Researcher: The target is a GCN5-related N-acetyltransferase from Eubacteriales.

Target sequence: MNINFRKFRESDREDYLRMANSFYSPPAVLHKPDEAVFIANFNEALKPDGRLIAYIVEADGKTAGFGFSSLKFETEVGGMTLWLEELYIKPEYRGCGIGGSYFEFVKSEFGGKVKRIRLEVGPENVGAIRLYERNGFDFLDYRQMIIDY

Starting binder: SAYTEKLAKMTPEEQLEEVEEIFGDLDLLSPFFPEDKLEKALELAEEFREAVESGASSEELKEKMDAFLHLSDDMFMDLAGGKDPMSKYLAAQR

Structure prediction before any mutation:
């Protein structure tokens, strides 16, 4: 299987929207974001200087998924942090090592440019937690708080 | 890695418990995987169990553990997509 990661193009719009809807659909999520959120994410992904770092995942030249990340200056480390936001792999491409290839790809692209890579994982996803620990992640001991507008 | 050091301190029976917990977590996610991937994961978990029960060498146990963890990591990594919609599903299952 030939795996490739490339930038978003306008022609990816319908494929992306279909994948985003699948990613946030039952049984995985009971209350998914509005379609307007997916459209905003796609438009940000298209911007050359946008704040969303976005890749289409290709397997044997076919769209297999997408990945989002972002960069943030974090004062705790005195430099840039790469936030792994989302990774979606189509069901038929799962269990083939694409996610691992994606993680190695983003480490290769950003490892010399950042002081930290971070992500969010829910406490019930113990399998993903074990995976992240095997890959060198440690927990930060902070609780997150928000105000939505 | 810290996880590799943790495994090295476990008895074979403790390692088997870990493999069985990981497989149980994969099984909860069975609707999201191709059937052949889950079947292979079960096969590798059972091969590890047989090695523990037969008193296999630490080298053989490590080889079988590595094979199981490689597949399970591939499977979890493909679903561990950041915002973590899978956590809400898993909370509903438990």
């Amino acid at each position: 299987m030939n795996i490739n990661f490339r930038k978003f193009r306008e022609s990816d719009r319908e494929d992306y929207l279909r994948m985003a809807n699948s990613f946030y659909s039952p049984p995985a999520v009971l209350h998914k974001p509005d379609e307007a959120v997916f459209i905003a994410n796609f438009n940000e992904a298209l911007k050359p200087d946008g704040r969303l770092i976005a890749y289409i995942v290709e397997a044997d030249g076919k769209t297999a998924g997408f990945g989002f990340s972002s960069l943030k200056f974090e004062t705790e480390v005195g430099g840039m942090t790469l936030w792994l936001e989302e990774l979606y792999i189509k069901p038929e491409y799962r269990g083939c090592g694409i996610g691992g290839s994606y993680f190695e790809f983003v480490k290769s692209e950003f490892g010399g440019k950042v002081k930290r890579i971070r992500l969010e994982v829910g406490p019930e996803n113990v399998g993903a937690i074990r995976l992240y620990e095997r890959n060198g992640f440690d927990f930060l001991d902070y609780r997150q708080m928000i105000i939505d507008y | 890695s810290a996880y590799t050091e943790k495994l090295a301190k476990m008895t074979p029976e403790e390692q088997l418990e870990e493999v069985e917990e990981i497989f149980g977590d994969l099984d909860l996610l069975s609707p999201f995987f191709p059937e052949d991937k889950l079947e292979k994961a079960l096969e590798l978990a059972e091969e590890f169990r047989e090695a523990v029960e037969s008193g296999a060498s630490s080298e053989e146990l490590k080889e079988k553990m590595d094979a199981f963890l490689h597949l399970s990591d591939d499977m979890f990594m493909d679903l561990a997509g950041g915002k973590d919609p899978m956590s809400k599903y898993l909370a509903a299952q438990r």

All structures and binding effects here are computed predictions, not measurements.

The first variant changes the binder's glutamate 18 to methionine, aspartate 25 to arginine, methionine 75 to histidine and glycine 81 to leucine. Asp25 forms a salt bridge with target Arg130; the others only graze the target. Is binding lower or higher?

Modeller: Much lower, as predicted, with no reliable pose. Arginine may repel target Arg130, but any of the edits could contribute.

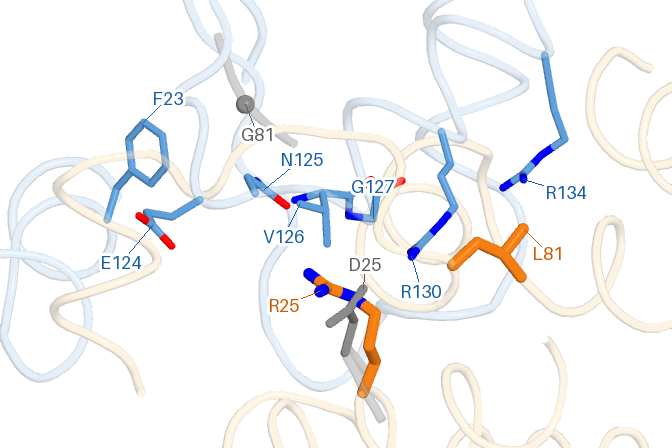
Aspartate 25 to arginine and glycine 81 to leucine, overlaid on the earlier pose near target Val126 and Arg130; old side chains are gray, new ones orange and target residues blue. In every panel, a dashed line is a polar contact in that particular model; the text counts only contacts that most of the models share.

Researcher: Take lysine 37 to arginine and leucine 90 to arginine. Lys37 hydrogen-bonds to target Gly95's backbone, and Leu90 rests on target Glu124 and Asn125. Would the binder hold more firmly?

Modeller: No, far less firmly in the prediction. No dependable pose emerges to explain why, so the starting design remains the current lead.

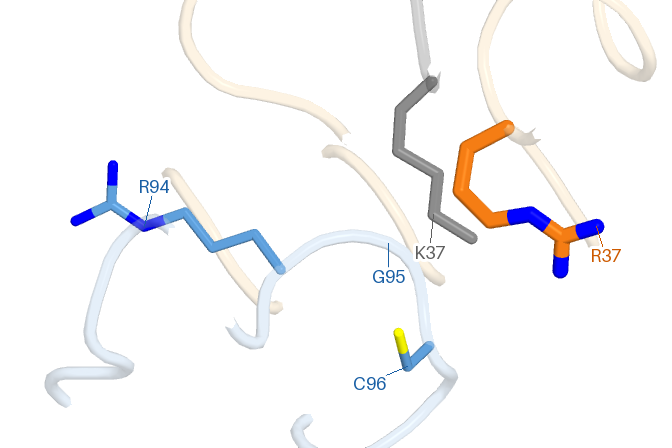
Lysine 37 to arginine, beside target Arg94, Gly95 and Cys96.

Researcher: In helix 2, Ile22 lies against target Arg130, Asp25's partner. Do isoleucine 22 to aspartate and aspartate 25 to alanine make the binder less effective?

Modeller: No, it is predicted to be more effective, and becomes the current lead. Asp22 bridges target Arg130 and Arg134, while Ala25 grazes target Val126 and Gly127. The negative charge is probably better placed between both arginines.

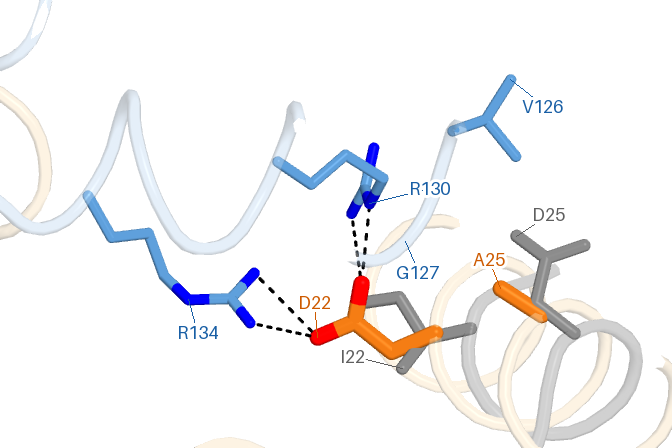
Isoleucine 22 to aspartate and aspartate 25 to alanine, near target Val126, Arg130 and Arg134.

Researcher: Consider lysine 37 to tryptophan, phenylalanine 76 to asparagine, aspartate 84 to serine and proline 85 to tyrosine. On the target, Lys37 bonds to Gly95, Phe76 covers Gly127 and Leu131, Asp84 bonds to Asn125, and Pro85 meets Phe23 and Tyr24. Should these go into affinity maturation?

Modeller: No, they are expected to undermine binding. Trp37 shifts to target Pro91 and Arg94, Asn76 leaves target Leu131, and Ser84 bonds to target Tyr24. Tyr85 keeps proline's partners. Losing the Gly95 bond and hydrophobic cover may both matter.

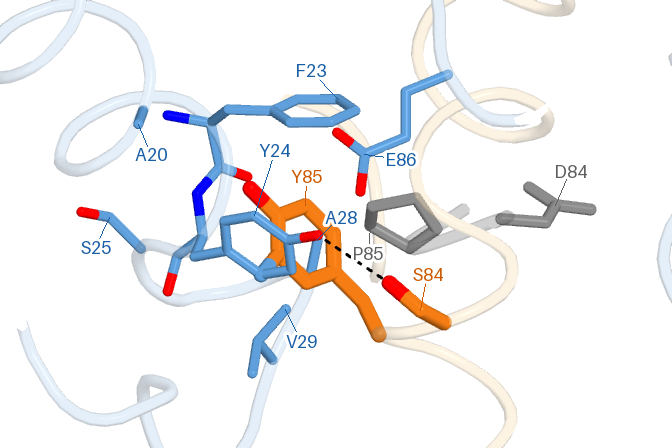
Proline 85 to tyrosine and aspartate 84 to serine, near target Phe23 and Tyr24.

Researcher: Next are glutamate 18 to glutamine, aspartate 22 to tryptophan, aspartate 73 to isoleucine and alanine 80 to tyrosine. The acids pair with target Arg130 or Arg134, and Ala80 touches target Tyr132. How does the interaction change?

Modeller: The modelled interaction is greatly diminished, without a credible pose. Stripping those acids from the arginines is a plausible cause, as is crowding by tyrosine.

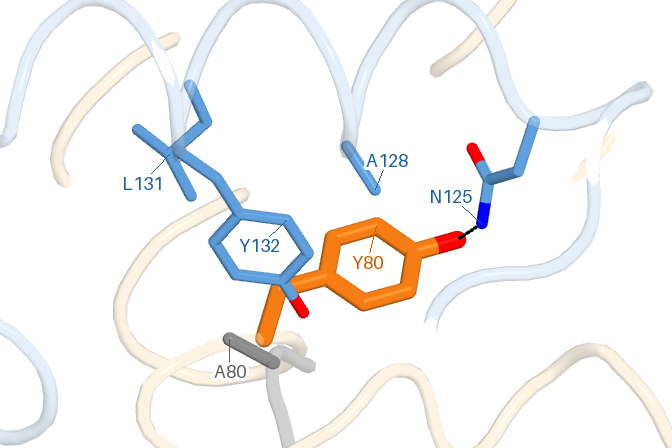
Alanine 80 to tyrosine, near target Ala128, Leu131 and Tyr132.

Researcher: Ala25 grazes target Val126 and Gly127, and Lys88 leans on target Val29. With alanine 25 to glutamate and lysine 88 to glutamate, is binding tighter, looser or the same?

Modeller: Much tighter by prediction, making this the current lead. Glu25 settles against target Val126 and Gly127, and Glu88 hydrogen-bonds to target Leu30's backbone. Glutamate offers more reach than alanine and, unlike lysine, can accept a hydrogen bond. Either edit could account for the gain.

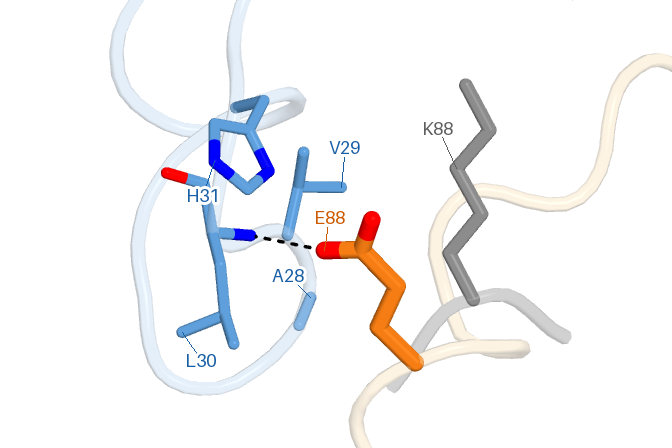
Lysine 88 to glutamate, beside target Val29, Leu30 and His31.

Researcher: Pro85 touches target Phe23, and Leu90 target Glu124 and Asn125. Is binding lower or higher after proline 85 to leucine and leucine 90 to phenylalanine?

Modeller: Predicted binding is lower. Leu85 adds target Tyr24 and Val29, and Phe90 keeps leucine's partners, but binder Ala80 loses target Ala128 and Tyr132. The extra bulk may shift the binder.

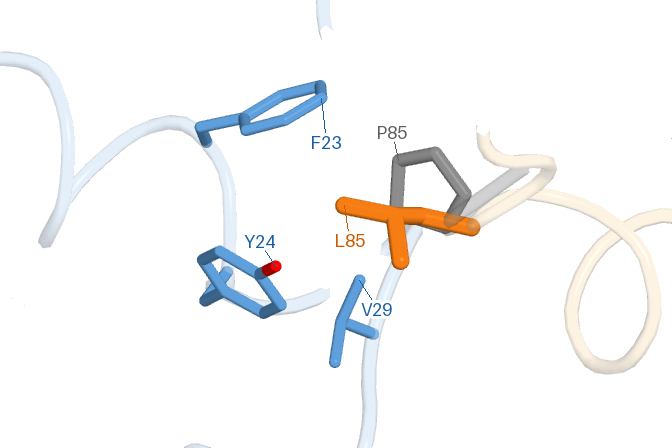
Proline 85 to leucine, beside target Phe23, Tyr24 and Val29.

Researcher: His70 has no lasting target contact, while Asp84 hydrogen-bonds to target Asn125. Would histidine 70 to aspartate and aspartate 84 to glutamate give a firmer hold?

Modeller: No, the computed hold is about as firm, and the current lead stays. Neither new residue engages the target steadily, suggesting the Asn125 bond is dispensable.

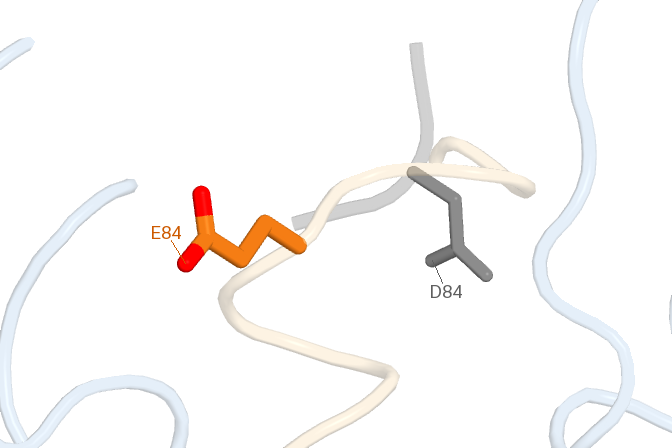
Aspartate 84 to glutamate, with the old binder overlaid on the new pose.

Researcher: Combine histidine 70 to aspartate and aspartate 84 to glutamate with proline 85 to alanine and glutamine 93 to asparagine. Pro85 touches target Phe23; Gln93 has no steady partner. Is the binder less effective?

Modeller: No, more effective in the prediction, and all these edits enter the current lead. Ala85 rests on target Ala28, and binder Asp74 gains backbone hydrogen bonds to target Cys96, Ile98 and Gly99. The first two edits were neutral together, which points to Ala85 or Asn93. Since Asn93 stays clear of the target, perhaps the small alanine lets the binder reseat.

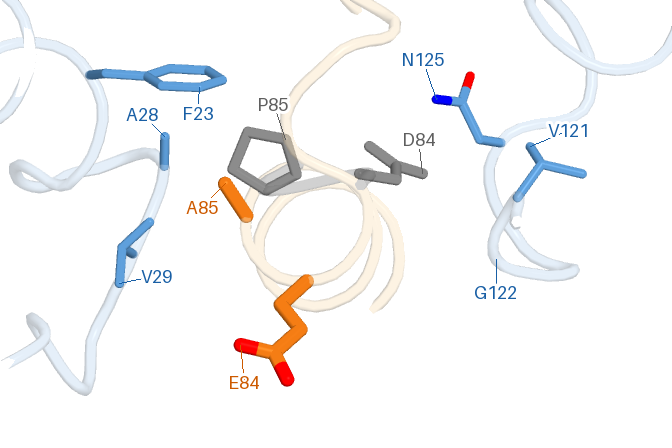
Proline 85 to alanine and aspartate 84 to glutamate, near target Phe23, Ala28 and Asn125.

Researcher: Ala85 now touches target Ala28, and the binder's Arg94 bonds to target Glu124's backbone. Should alanine 85 to glycine and arginine 94 to threonine go forward?

Modeller: No, they are predicted to undermine binding badly. Gly85 hardly reaches the target, Thr94 loses the bond, and binder Asp74 releases target Cys96 and Ile98. Glycine may also loosen helix 5.

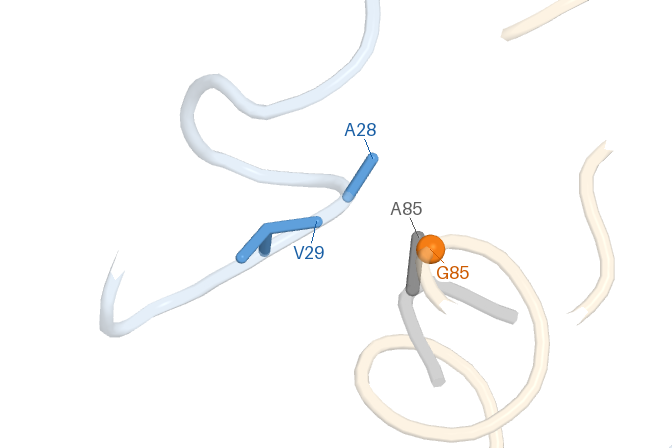
Alanine 85 to glycine, beside target Ala28 and Val29.

Researcher: Take aspartate 73 to glutamine, alanine 80 to serine, tyrosine 89 to methionine and leucine 90 to glutamine. On the target, Asp73 pairs with Arg134, Ala80 grazes Tyr132, Tyr89 covers Pro27, and Leu90 meets Glu124 and Asn125. What happens to the interaction?

Modeller: The computed interaction is sharply diminished. Ser80 and Gln90 gain hydrogen bonds to target Tyr132 and Glu124, and Met89 keeps target Pro27. Neutral Gln73, however, loses the salt bridge, which may outweigh those gains.

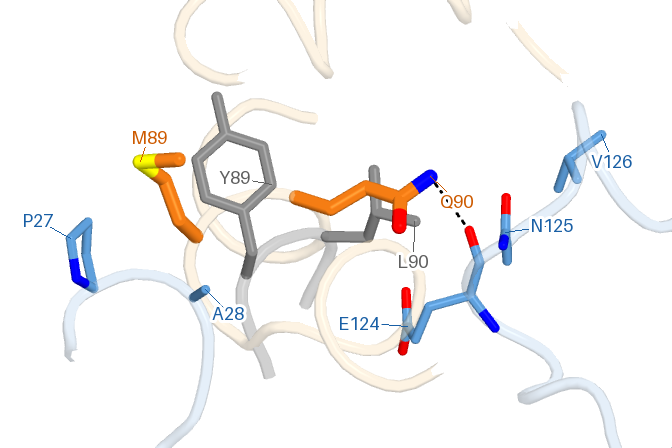
Leucine 90 to glutamine and tyrosine 89 to methionine, near target Pro27, Glu124 and Asn125.

Researcher: Glu25 lies on target Val126 and Gly127, and Glu88 bonds to target Leu30. What is the verdict on glutamate 25 to arginine and glutamate 88 to arginine?

Modeller: Much looser predicted binding. Arg25 brings positive charge close to target Arg130, and Arg88 loses the backbone bond. Both sites seem to prefer an acid to a base.

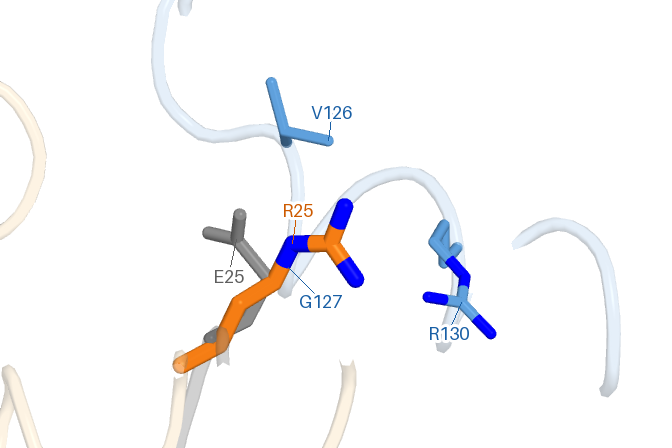
Glutamate 25 to arginine, near target Val126, Gly127 and Arg130.

Researcher: Phe32 covers target Pro27 and Ala28, and Ala85 also touches that alanine. Is binding lower or higher after phenylalanine 32 to tryptophan and alanine 85 to tryptophan?

Modeller: Lower, as modelled. Trp32 covers target Pro26 and Pro27, and Trp85 reaches target Phe23, Tyr24 and Val29. Yet binder Asp74 loses backbone bonds, suggesting the large rings displace helix 4.

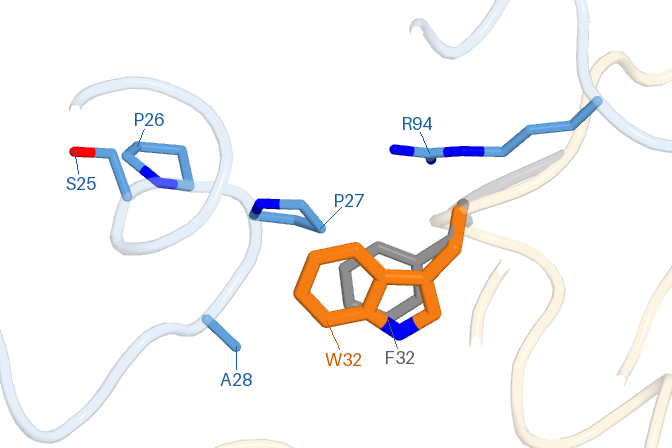
Phenylalanine 32 to tryptophan, near target Pro26, Pro27 and Arg94.

Researcher: Consider glutamate 21 to aspartate, serine 72 to methionine, phenylalanine 76 to proline and glutamate 88 to methionine. On the target, Glu21 pairs with Arg130, Ser72 grazes Arg134, Phe76 covers Gly127 and Leu131, and Glu88 bonds to Leu30. Would the hold be firmer?

Modeller: No, it is predicted to be far weaker, with no trustworthy pose. Proline could disrupt helix 4, and methionine cannot replace Glu88's hydrogen bond.

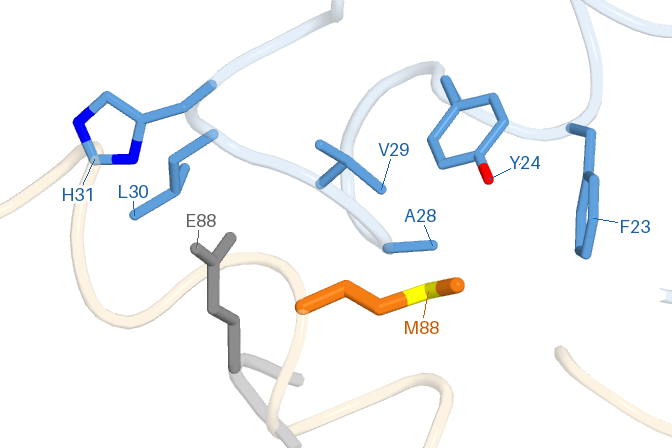
Glutamate 88 to methionine, overlaid on the earlier pose near target Val29 and Leu30.

Researcher: Next are proline 34 to valine, methionine 77 to tyrosine, alanine 85 to valine and glutamate 88 to leucine. On the target, Pro34 grazes Pro91, Met77 nestles among Gly99, Phe103, Leu131 and Tyr132, Ala85 touches Ala28, and Glu88 bonds to Leu30. Is the binder less effective?

Modeller: Yes, by prediction. Val34 remains peripheral, Tyr77 bonds to target Asn135, and Val85 touches more of the target. But Leu88 loses the Leu30 bond and binder Asp74 loses backbone bonds, so added packing apparently fails to compensate.

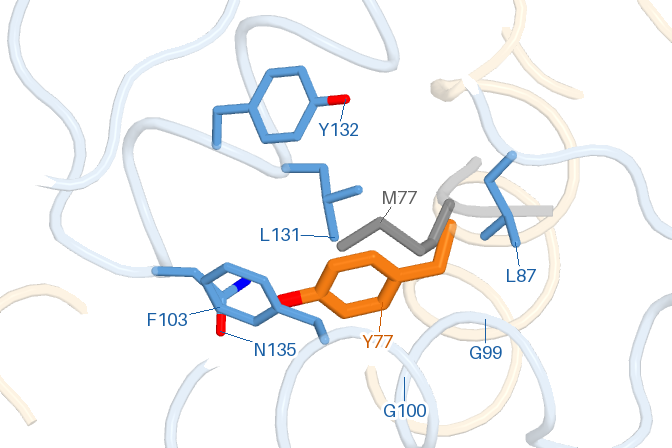
Methionine 77 to tyrosine, among target Phe103, Leu131, Tyr132 and Asn135.

Researcher: Should proline 34 to asparagine, tyrosine 89 to phenylalanine, leucine 90 to methionine and arginine 94 to lysine go forward? Pro34 is peripheral, Tyr89 covers target Pro27, Leu90 meets target Glu124 and Asn125, and binder Arg94 bonds to that glutamate's backbone.

Modeller: No, a large loss of binding is expected. Asn34 has no steady partner, Phe89 moves to target Ala28, and Met90 and Lys94 merely touch target Glu124. Binder Asp74 again loses bonds. Even conservative swaps may unsettle the fit.

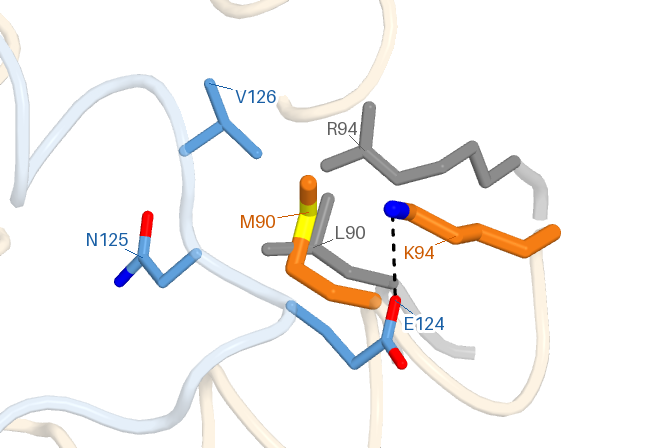
Leucine 90 to methionine and arginine 94 to lysine, near target Glu124 and Asn125.

Researcher: Asp73 pairs with target Arg134, and Met77 reaches target Phe103, Leu131 and Tyr132. How do aspartate 73 to leucine and methionine 77 to serine alter the interaction?

Modeller: The predicted interaction is diminished. Leu73 loses the salt bridge, and Ser77 bonds to target Gly100's backbone but reaches neither aromatic ring. Both losses probably count.

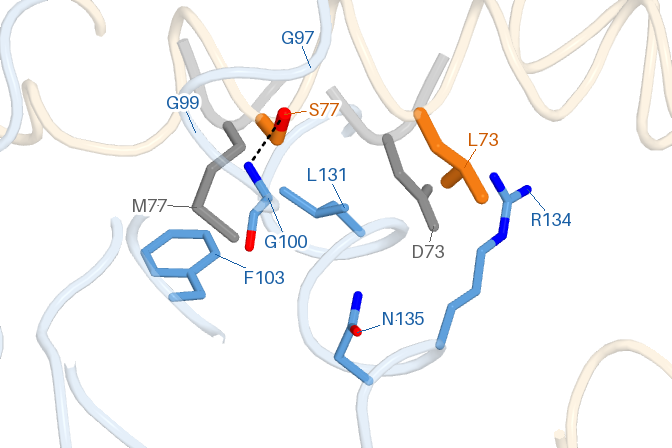
Methionine 77 to serine and aspartate 73 to leucine, near target Gly100, Phe103 and Arg134.

Researcher: Which design is best overall?

Modeller: The current lead, which carries Asp22, Glu25, Asp70, Glu84, Ala85, Glu88 and Asn93. It has a confident modelled interface and far better predicted binding than the start.

Final binder: SAYTEKLAKMTPEEQLEEVEEDFGELDLLSPFFPEDKLEKALELAEEFREAVESGASSEELKEKMDAFLDLSDDMFMDLAGGKEAMSEYLAANR

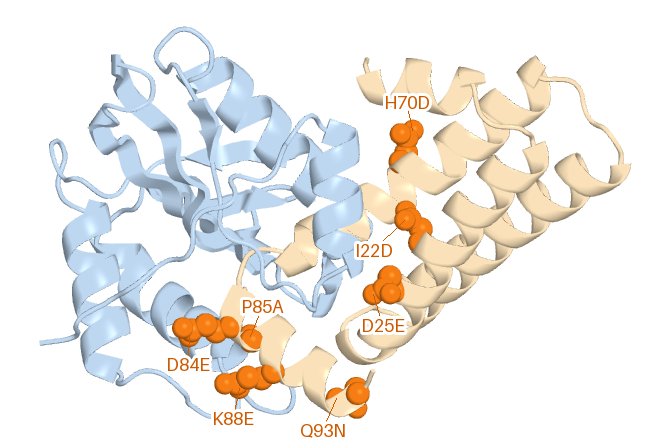
The final complex, with the target pale blue, the binder pale orange and side chains that differ from the start as orange spheres.

Researcher: What does this target want from a binder?

Modeller: The predictions favor acids at binder positions 18, 21, 22 and 73, facing target Arg130 and Arg134, with glutamate nearby at 25. Binder Asp74, Asp78 and Lys37 bond to the target backbone between Gly95 and Gly100, while hydrophobic Phe76 and Met77 cover the patch around target Leu131. Along the target's 27–30 loop, the favored binder residues are aromatic Phe32 and Tyr89, small Ala85 and hydrogen-bonding Glu88. Binder Leu90 and Arg94 hold target Glu124.

Although edits always came in groups, the predictions argue against arginine at 25 or 88, neutralizing Asp73, glycine or bulky residues at 85, and replacing Leu90 or Arg94. They also disfavor extra packing that comes at the expense of Asp74's backbone bonds.